Interviewer: The target is a glutaredoxin domain-containing protein from Bacillales: MAQAIVYSSTNCGFCKQLKTYLEEQNISYDERNIDENEAYREELARLGMMSVPLTLIGEKQILGFNPNRIKKALAALEAAE

The starting nanobody, numbered sequentially along its chain, is: QVQLQESGGGLVQAGGSLRLSCAASGSTDGFYSAGWYRQAPGKEREFVAGILWSGITFYADSVKGRFTISRDNDTVYLQMNSLKPEDTAVYYCAARYPSEDEDVSLVLYWGQGTQVTVSS

Here is the predicted structure of the unmutated complex.
Amino acid sequence: MAQAIVYSSTNCGFCKQLKTYLEEQNISYDERNIDENEAYREELARLGMMSVPLTLIGEKQILGFNPNRIKKALAALEAAE
Amino acid sequence: QVQLQESGGGLVQAGGSLRLSCAASGSTDGFYSAGWYRQAPGKEREFVAGILWSGITFYADSVKGRFTISRDNDTVYLQMNSLKPEDTAVYYCAARYPSEDEDVSLVLYWGQGTQVTVSS
Repeated sequence: MAQAIVYSSTNCGFCKQLKTYLEEQNISYDERNIDENEAYREELARLGMMSVPLTLIGEKQILGFNPNRIKKALAALEAAE
Repeated sequence: QVQLQESGGGLVQAGGSLRLSCAASGSTDGFYSAGWYRQAPGKEREFVAGILWSGITFYADSVKGRFTISRDNDTVYLQMNSLKPEDTAVYYCAARYPSEDEDVSLVLYWGQGTQVTVSS
């Protein structure tokens, strides 16, 4: 199971920065591109989060490109395991 | 500092229409995302509709087919058709702009709210 779920859009600068960061840190993720599948847009709407990128790690929801919050969320997930 | 101002609320009979506007000031950049939330008495604030910089739109299930979000430059609109008493709420404009803080984040700004009342 991937460590993170990433909601993204095509031609999204912050989405590119986020993915580059995750890959450089060897953090596994599943990408959900909202341009490619309307179901992913519906998922974002149900979360009340109509912006990208959105990173889900455990129960944490991280909007934008925020490495410090990603590190904290992964540390918290590891502690709960 | 971004300031958001809603307008267009009011009293309308069920089945009627209203158009809300949200004007942004104090920013040199356009919004990254913007949208509308609403709060009825005794309930938590809920998402209504949103629009991204790219023009992609999002809608809550309860308003799909009746409400349309759109933009013109820094102004965001919500066209509300086929209004129901259940749509009665204070409607808040919200917009997110990129932050230049240590970790790039999307800073959320809220408007003051505009009352929509739908009578039966």

Designer: Every structure and change in binding here is computed rather than measured.

Interviewer: Is F58L with V104T a gain-of-affinity change?

Designer: Yes, predicted affinity improves greatly, making this the incumbent. In CDR2, L58 keeps target R41 and trades I34 and L44 for M50, a greasy partner that may suit leucine. In CDR3, T104 only grazes target N66, giving up valine's packing against F14 and F65 and its backbone hydrogen bond to F65. Neither replacement can be credited separately.

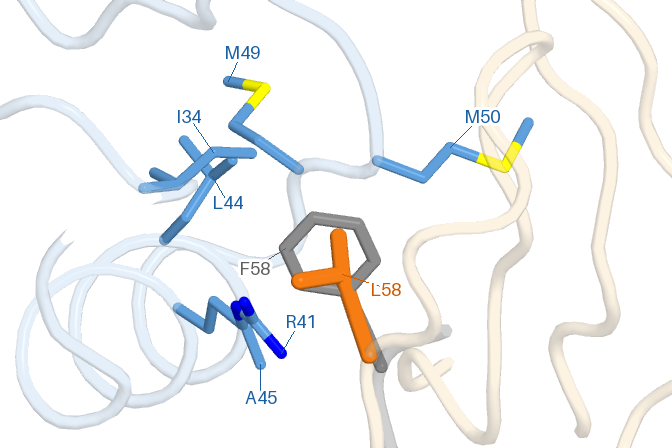
F58L is shown with the old side chain gray, the new one orange, and target residues including I34, R41, L44 and M50 blue. Each close-up shows one of several predicted models, with close polar atoms joined by dashes; only those that persist from model to model count as bonds in the text.

Interviewer: Is the I56L, L58F variant worse at binding than the incumbent?

Designer: Yes, it is predicted to be far worse. L56 loses target D35, while F58 leaves M50 for I34, L44 and A45. Framework salt bridges to target R46 and E38 also disappear. New contacts form elsewhere, but apparently do not compensate.

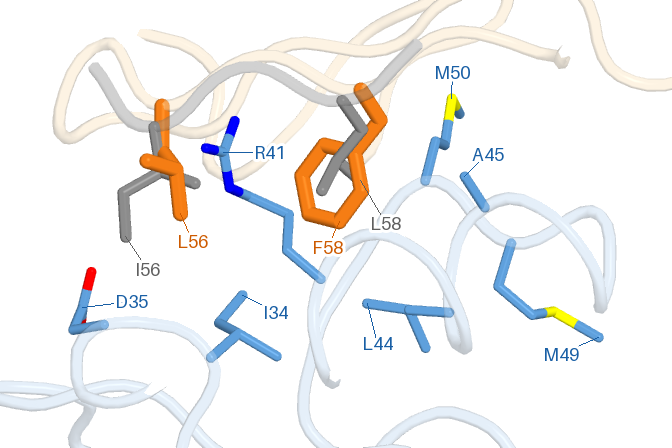
I56L and L58F are shown with target I34, D35, R41, L44 and M50.

Interviewer: How do you rate Y32F with D103H?

Designer: Harmful, according to the prediction. Lacking tyrosine's hydroxyl, F32 in CDR1 rests against target V52 without hydrogen bonding to its backbone, and loses F14. H103 drops aspartate's hydrogen bond to target N68. Either loss could matter.

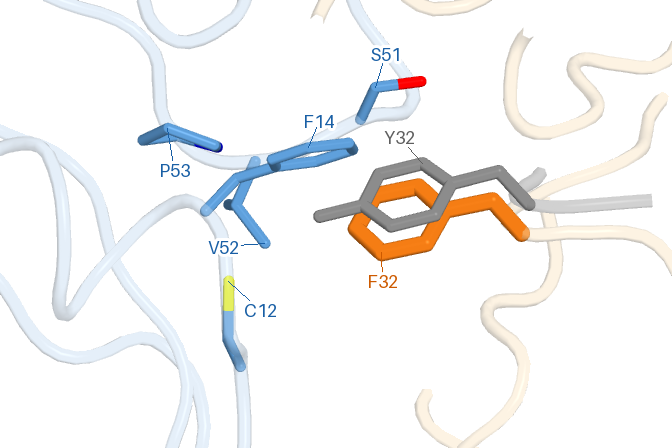
Y32F is shown with target F14, S51 and V52.

Interviewer: Does R96Y leave affinity intact?

Designer: Predicted affinity actually increases, and this becomes the incumbent. Arginine at this CDR3 position lies against target L63; tyrosine keeps that contact and adds M50 and S51. An aromatic ring probably suits this largely nonpolar patch better than a flexible, charged side chain.

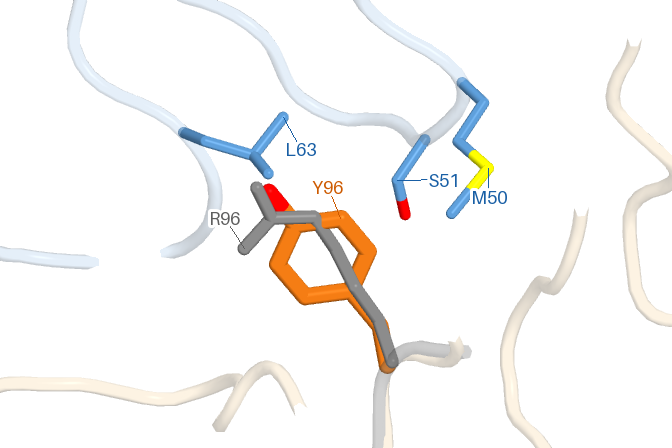
R96Y is shown with target M50, S51 and L63.

Interviewer: Is L106R a gain-of-affinity replacement?

Designer: No, it sharply reduces predicted affinity. L106 in CDR3 sits against target F14 and G64. Arginine keeps F14 and bonds to the V52 backbone, but binder S33 loses its hydrogen bond to target S51, and binder W53 leaves C12 and V52. The long, charged side chain may unsettle its neighbors.

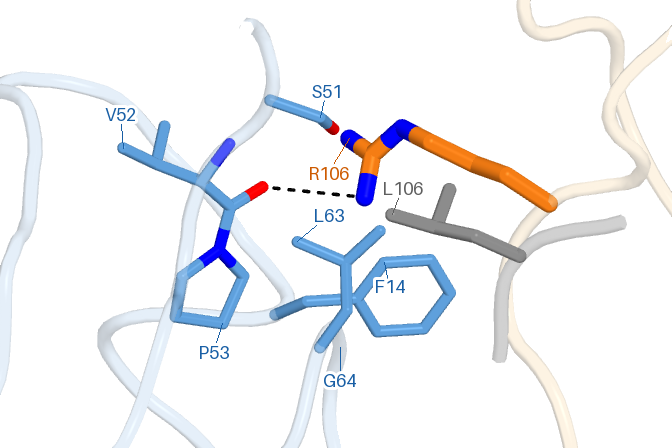
L106R is shown with target F14, V52 and G64.

Interviewer: Is the L52N, A94D variant a worse binder than the incumbent?

Designer: Yes, far worse in the prediction. Binder L52 in CDR2 brushes target I34, M50 and V52, and A94 in CDR3 brushes M50. Polar groups may be costly in these greasy surroundings, but the variant cannot be placed reliably on the target, so its contacts are unknown.

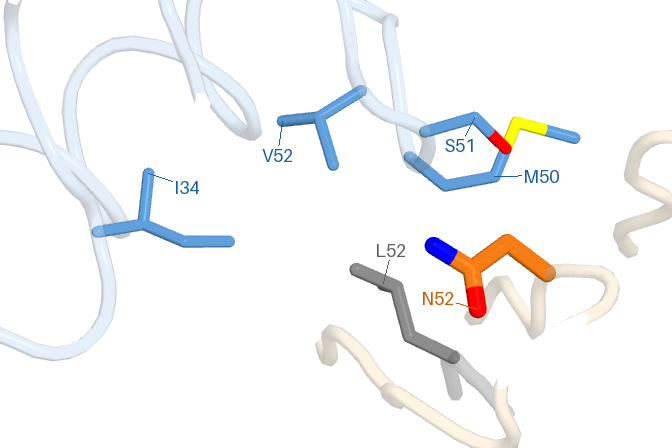
L52N is shown with target I34, M50 and V52.

Interviewer: How would you rate D103S with T104Y?

Designer: Most likely neutral for predicted binding, so the incumbent stays. S103 exchanges the hydrogen bond to target N68 for a light touch on N66. Y104, despite its size, only skims target F65 and N66, as threonine does.

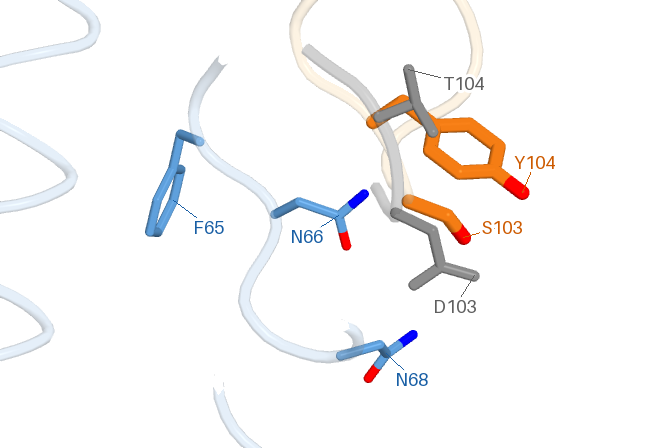
D103S and T104Y are shown with target F65, N66 and N68.

Interviewer: Do A34M and L108I leave affinity intact?

Designer: Yes, computed affinity holds, though neither is carried forward. Binder position 34 in CDR1 grazes target M50 with either side chain, and position 108 in CDR3 loses only a faint contact with that methionine.

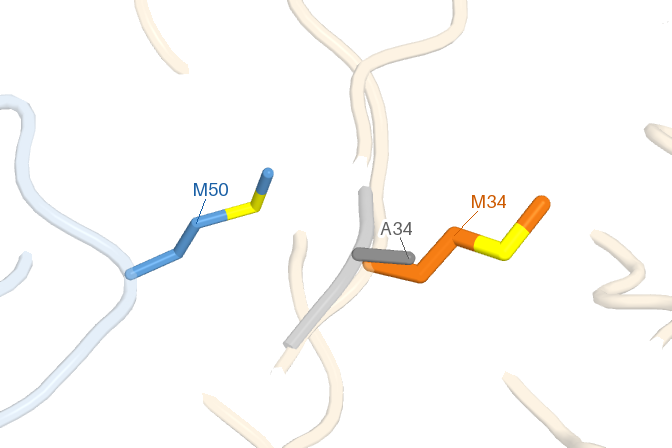
A34M is shown with target M50.

Interviewer: Does L58F with V107P gain affinity?

Designer: No, predicted affinity falls steeply. F58 keeps target R41 and M50 and adds I34 and L44. Binder position 107 has no stable contact either way, yet its CDR3 neighbors lose packing: P98 against target F14, and S105 against F14 and F65. Proline may distort the loop, though its effect cannot be separated from phenylalanine's.

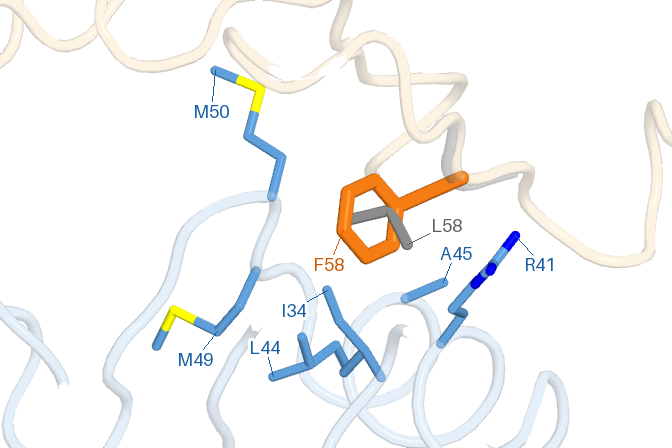
L58F is shown with target I34, R41, L44 and M50.

Interviewer: Is the Y32L, S105E variant worse than the incumbent?

Designer: Yes, it is expected to bind more weakly. E105 preserves serine's packing against target F14 and F65 and the hydrogen bond to the F65 backbone. L32, however, loses target F14 and V52, while binder S33 loses its bond to S51 and W53 leaves C12 and V52. The lost contacts cluster around position 32, although neither replacement is isolated.

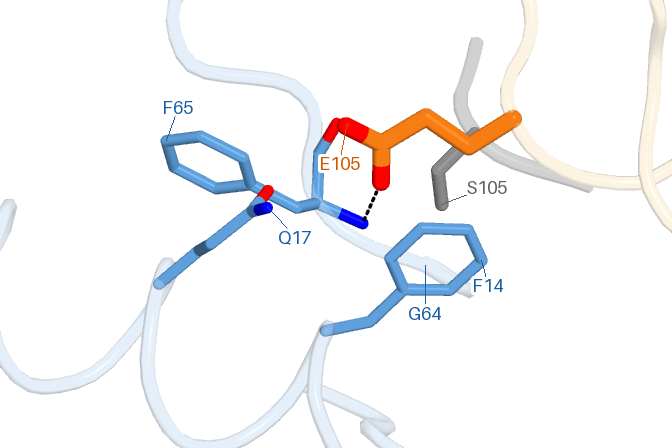
S105E is shown with target F14, Q17 and F65.

Interviewer: What is your rating of S105N?

Designer: Neutral, by the prediction, and the incumbent stands. Asparagine retains serine's contacts and adds target G64, while binder P98 loses target F14 and D103 loses its bond to N68. These changes may roughly cancel.

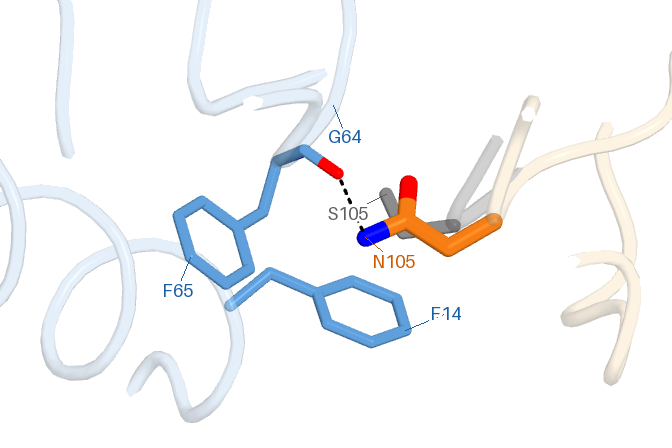
S105N is shown with target F14, G64 and F65.

Interviewer: Is affinity intact after A94G and A95S?

Designer: Yes, modelled affinity is about the same, so both alanines stay. These CDR3 positions make only glancing contact with target M50 before and after, and the new residues are also small.

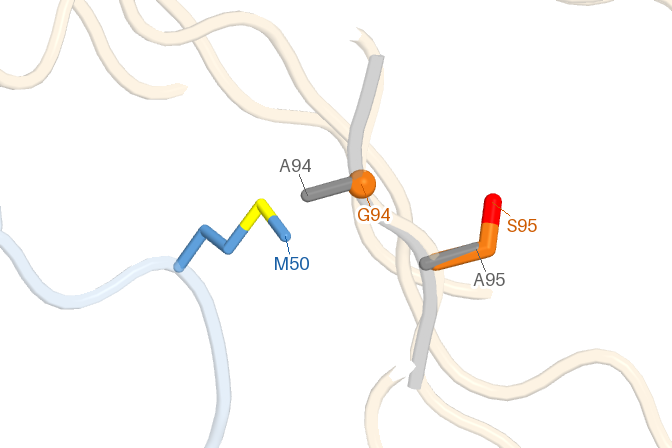
A94G and A95S are shown with target M50.

Interviewer: Is Y32I with S105F a gain-of-affinity pair?

Designer: No, it reduces predicted affinity. I32 merely brushes target S51, losing tyrosine's hold on F14 and V52. F105 still lies against target F14 and F65, but without the backbone hydrogen bond. Binder S33 again loses its bond to S51, and W53 its packing.

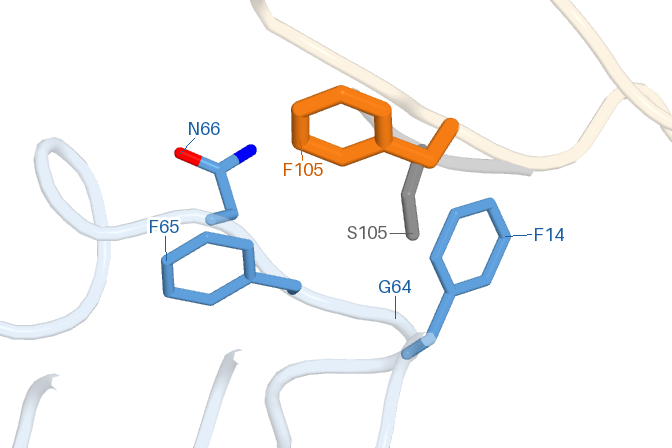
S105F is shown with target F14, G64, F65 and N66.

Interviewer: Is the L52F variant worse at binding the target?

Designer: Yes, it is computed to be much worse. Phenylalanine presses against target I34, M50, S51 and V52, where leucine makes only light contact, but binder I56 loses target I34 and D35. The ring probably crowds its neighbor out, so tighter packing at one position can cost more elsewhere.

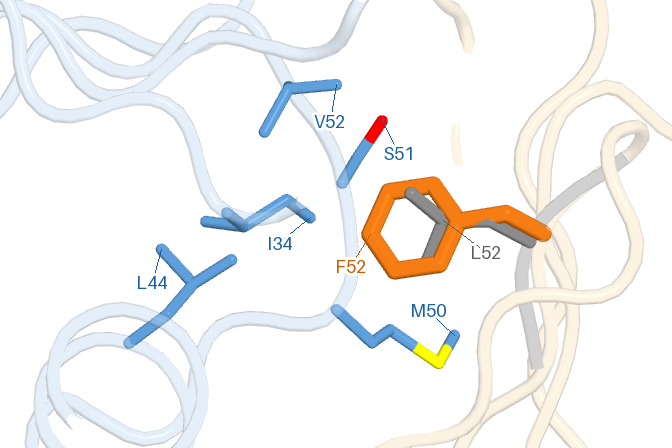
L52F is shown with target I34, M50, S51 and V52.

Interviewer: How do you rate E100R with T104V?

Designer: Predicted to be neutral, leaving the incumbent in place. Binder position 100 in CDR3 makes no lasting contact with either charge. V104 skims target F65 and N66 just as threonine does, without recovering its original contacts.

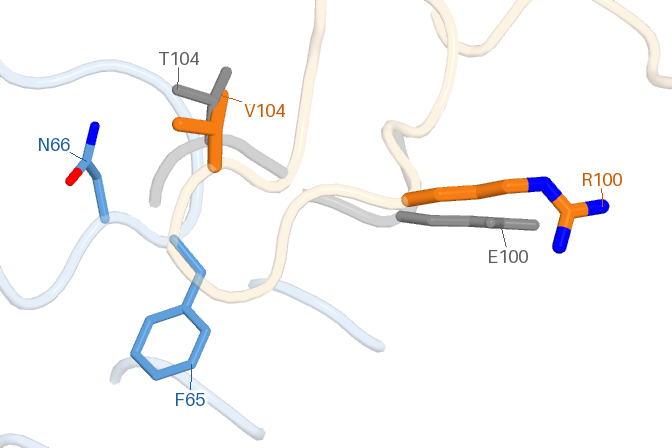
E100R and T104V are shown with target F65 and N66.

Interviewer: Do Y32A and I56N leave affinity intact?

Designer: No, predicted affinity drops greatly. A32 gives up target F14 and the V52 hydrogen bond, and binder W53 again leaves C12 and V52. N56 keeps target R41 and hydrogen bonds to D35, but loses I34. The new bond apparently cannot offset the combined losses.

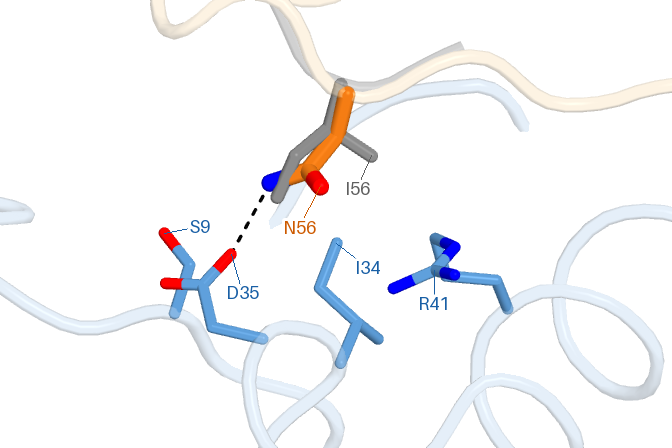
I56N is shown with target S9, I34, D35 and R41.

Interviewer: Which design comes out best overall?

Designer: The one carrying F58L, R96Y and V104T, which has a confidently modelled interface and is predicted to bind far better than the start: QVQLQESGGGLVQAGGSLRLSCAASGSTDGFYSAGWYRQAPGKEREFVAGILWSGITLYADSVKGRFTISRDNDTVYLQMNSLKPEDTAVYYCAAYYPSEDEDTSLVLYWGQGTQVTVSS

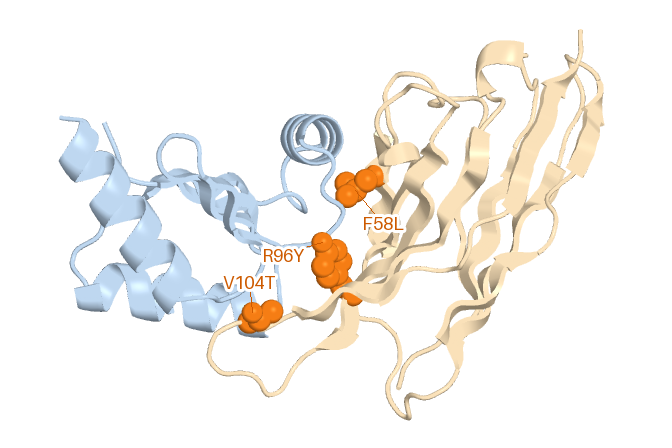
The final complex is shown with the target pale blue, the binder pale orange, and the side chains from F58L, R96Y and V104T as orange spheres.

Interviewer: What does this target want from a binder?

Designer: The predictions favor nonpolar and aromatic packing around target M50, supplied by binder Y37, F47, L58 and Y96. Of these, Y96 is the only improvement seen in isolation. In CDR2, they favor medium-sized aliphatic residues at 52, 56 and 58, with W53 against target C12 and V52.

They also favor tyrosine at 32, whose ring and hydroxyl can serve target F14 and the V52 backbone together. Binder P98, S105 and L106 surround that same F14, with serine or asparagine at 105 bonding to the target's F65 backbone. Binder S33 bonds to target S51, and framework D61 and K64 pair with target R46 and E42. Binder positions 34, 95, 100, 103, 104 and 108 appear to tolerate the replacements tried.

The predictions argue most directly against phenylalanine at 52 and arginine at 106. With less certainty, because these changes come in pairs, they disfavor replacing Y32 or I56, restoring F58, and introducing N52, D94, F105 or P107.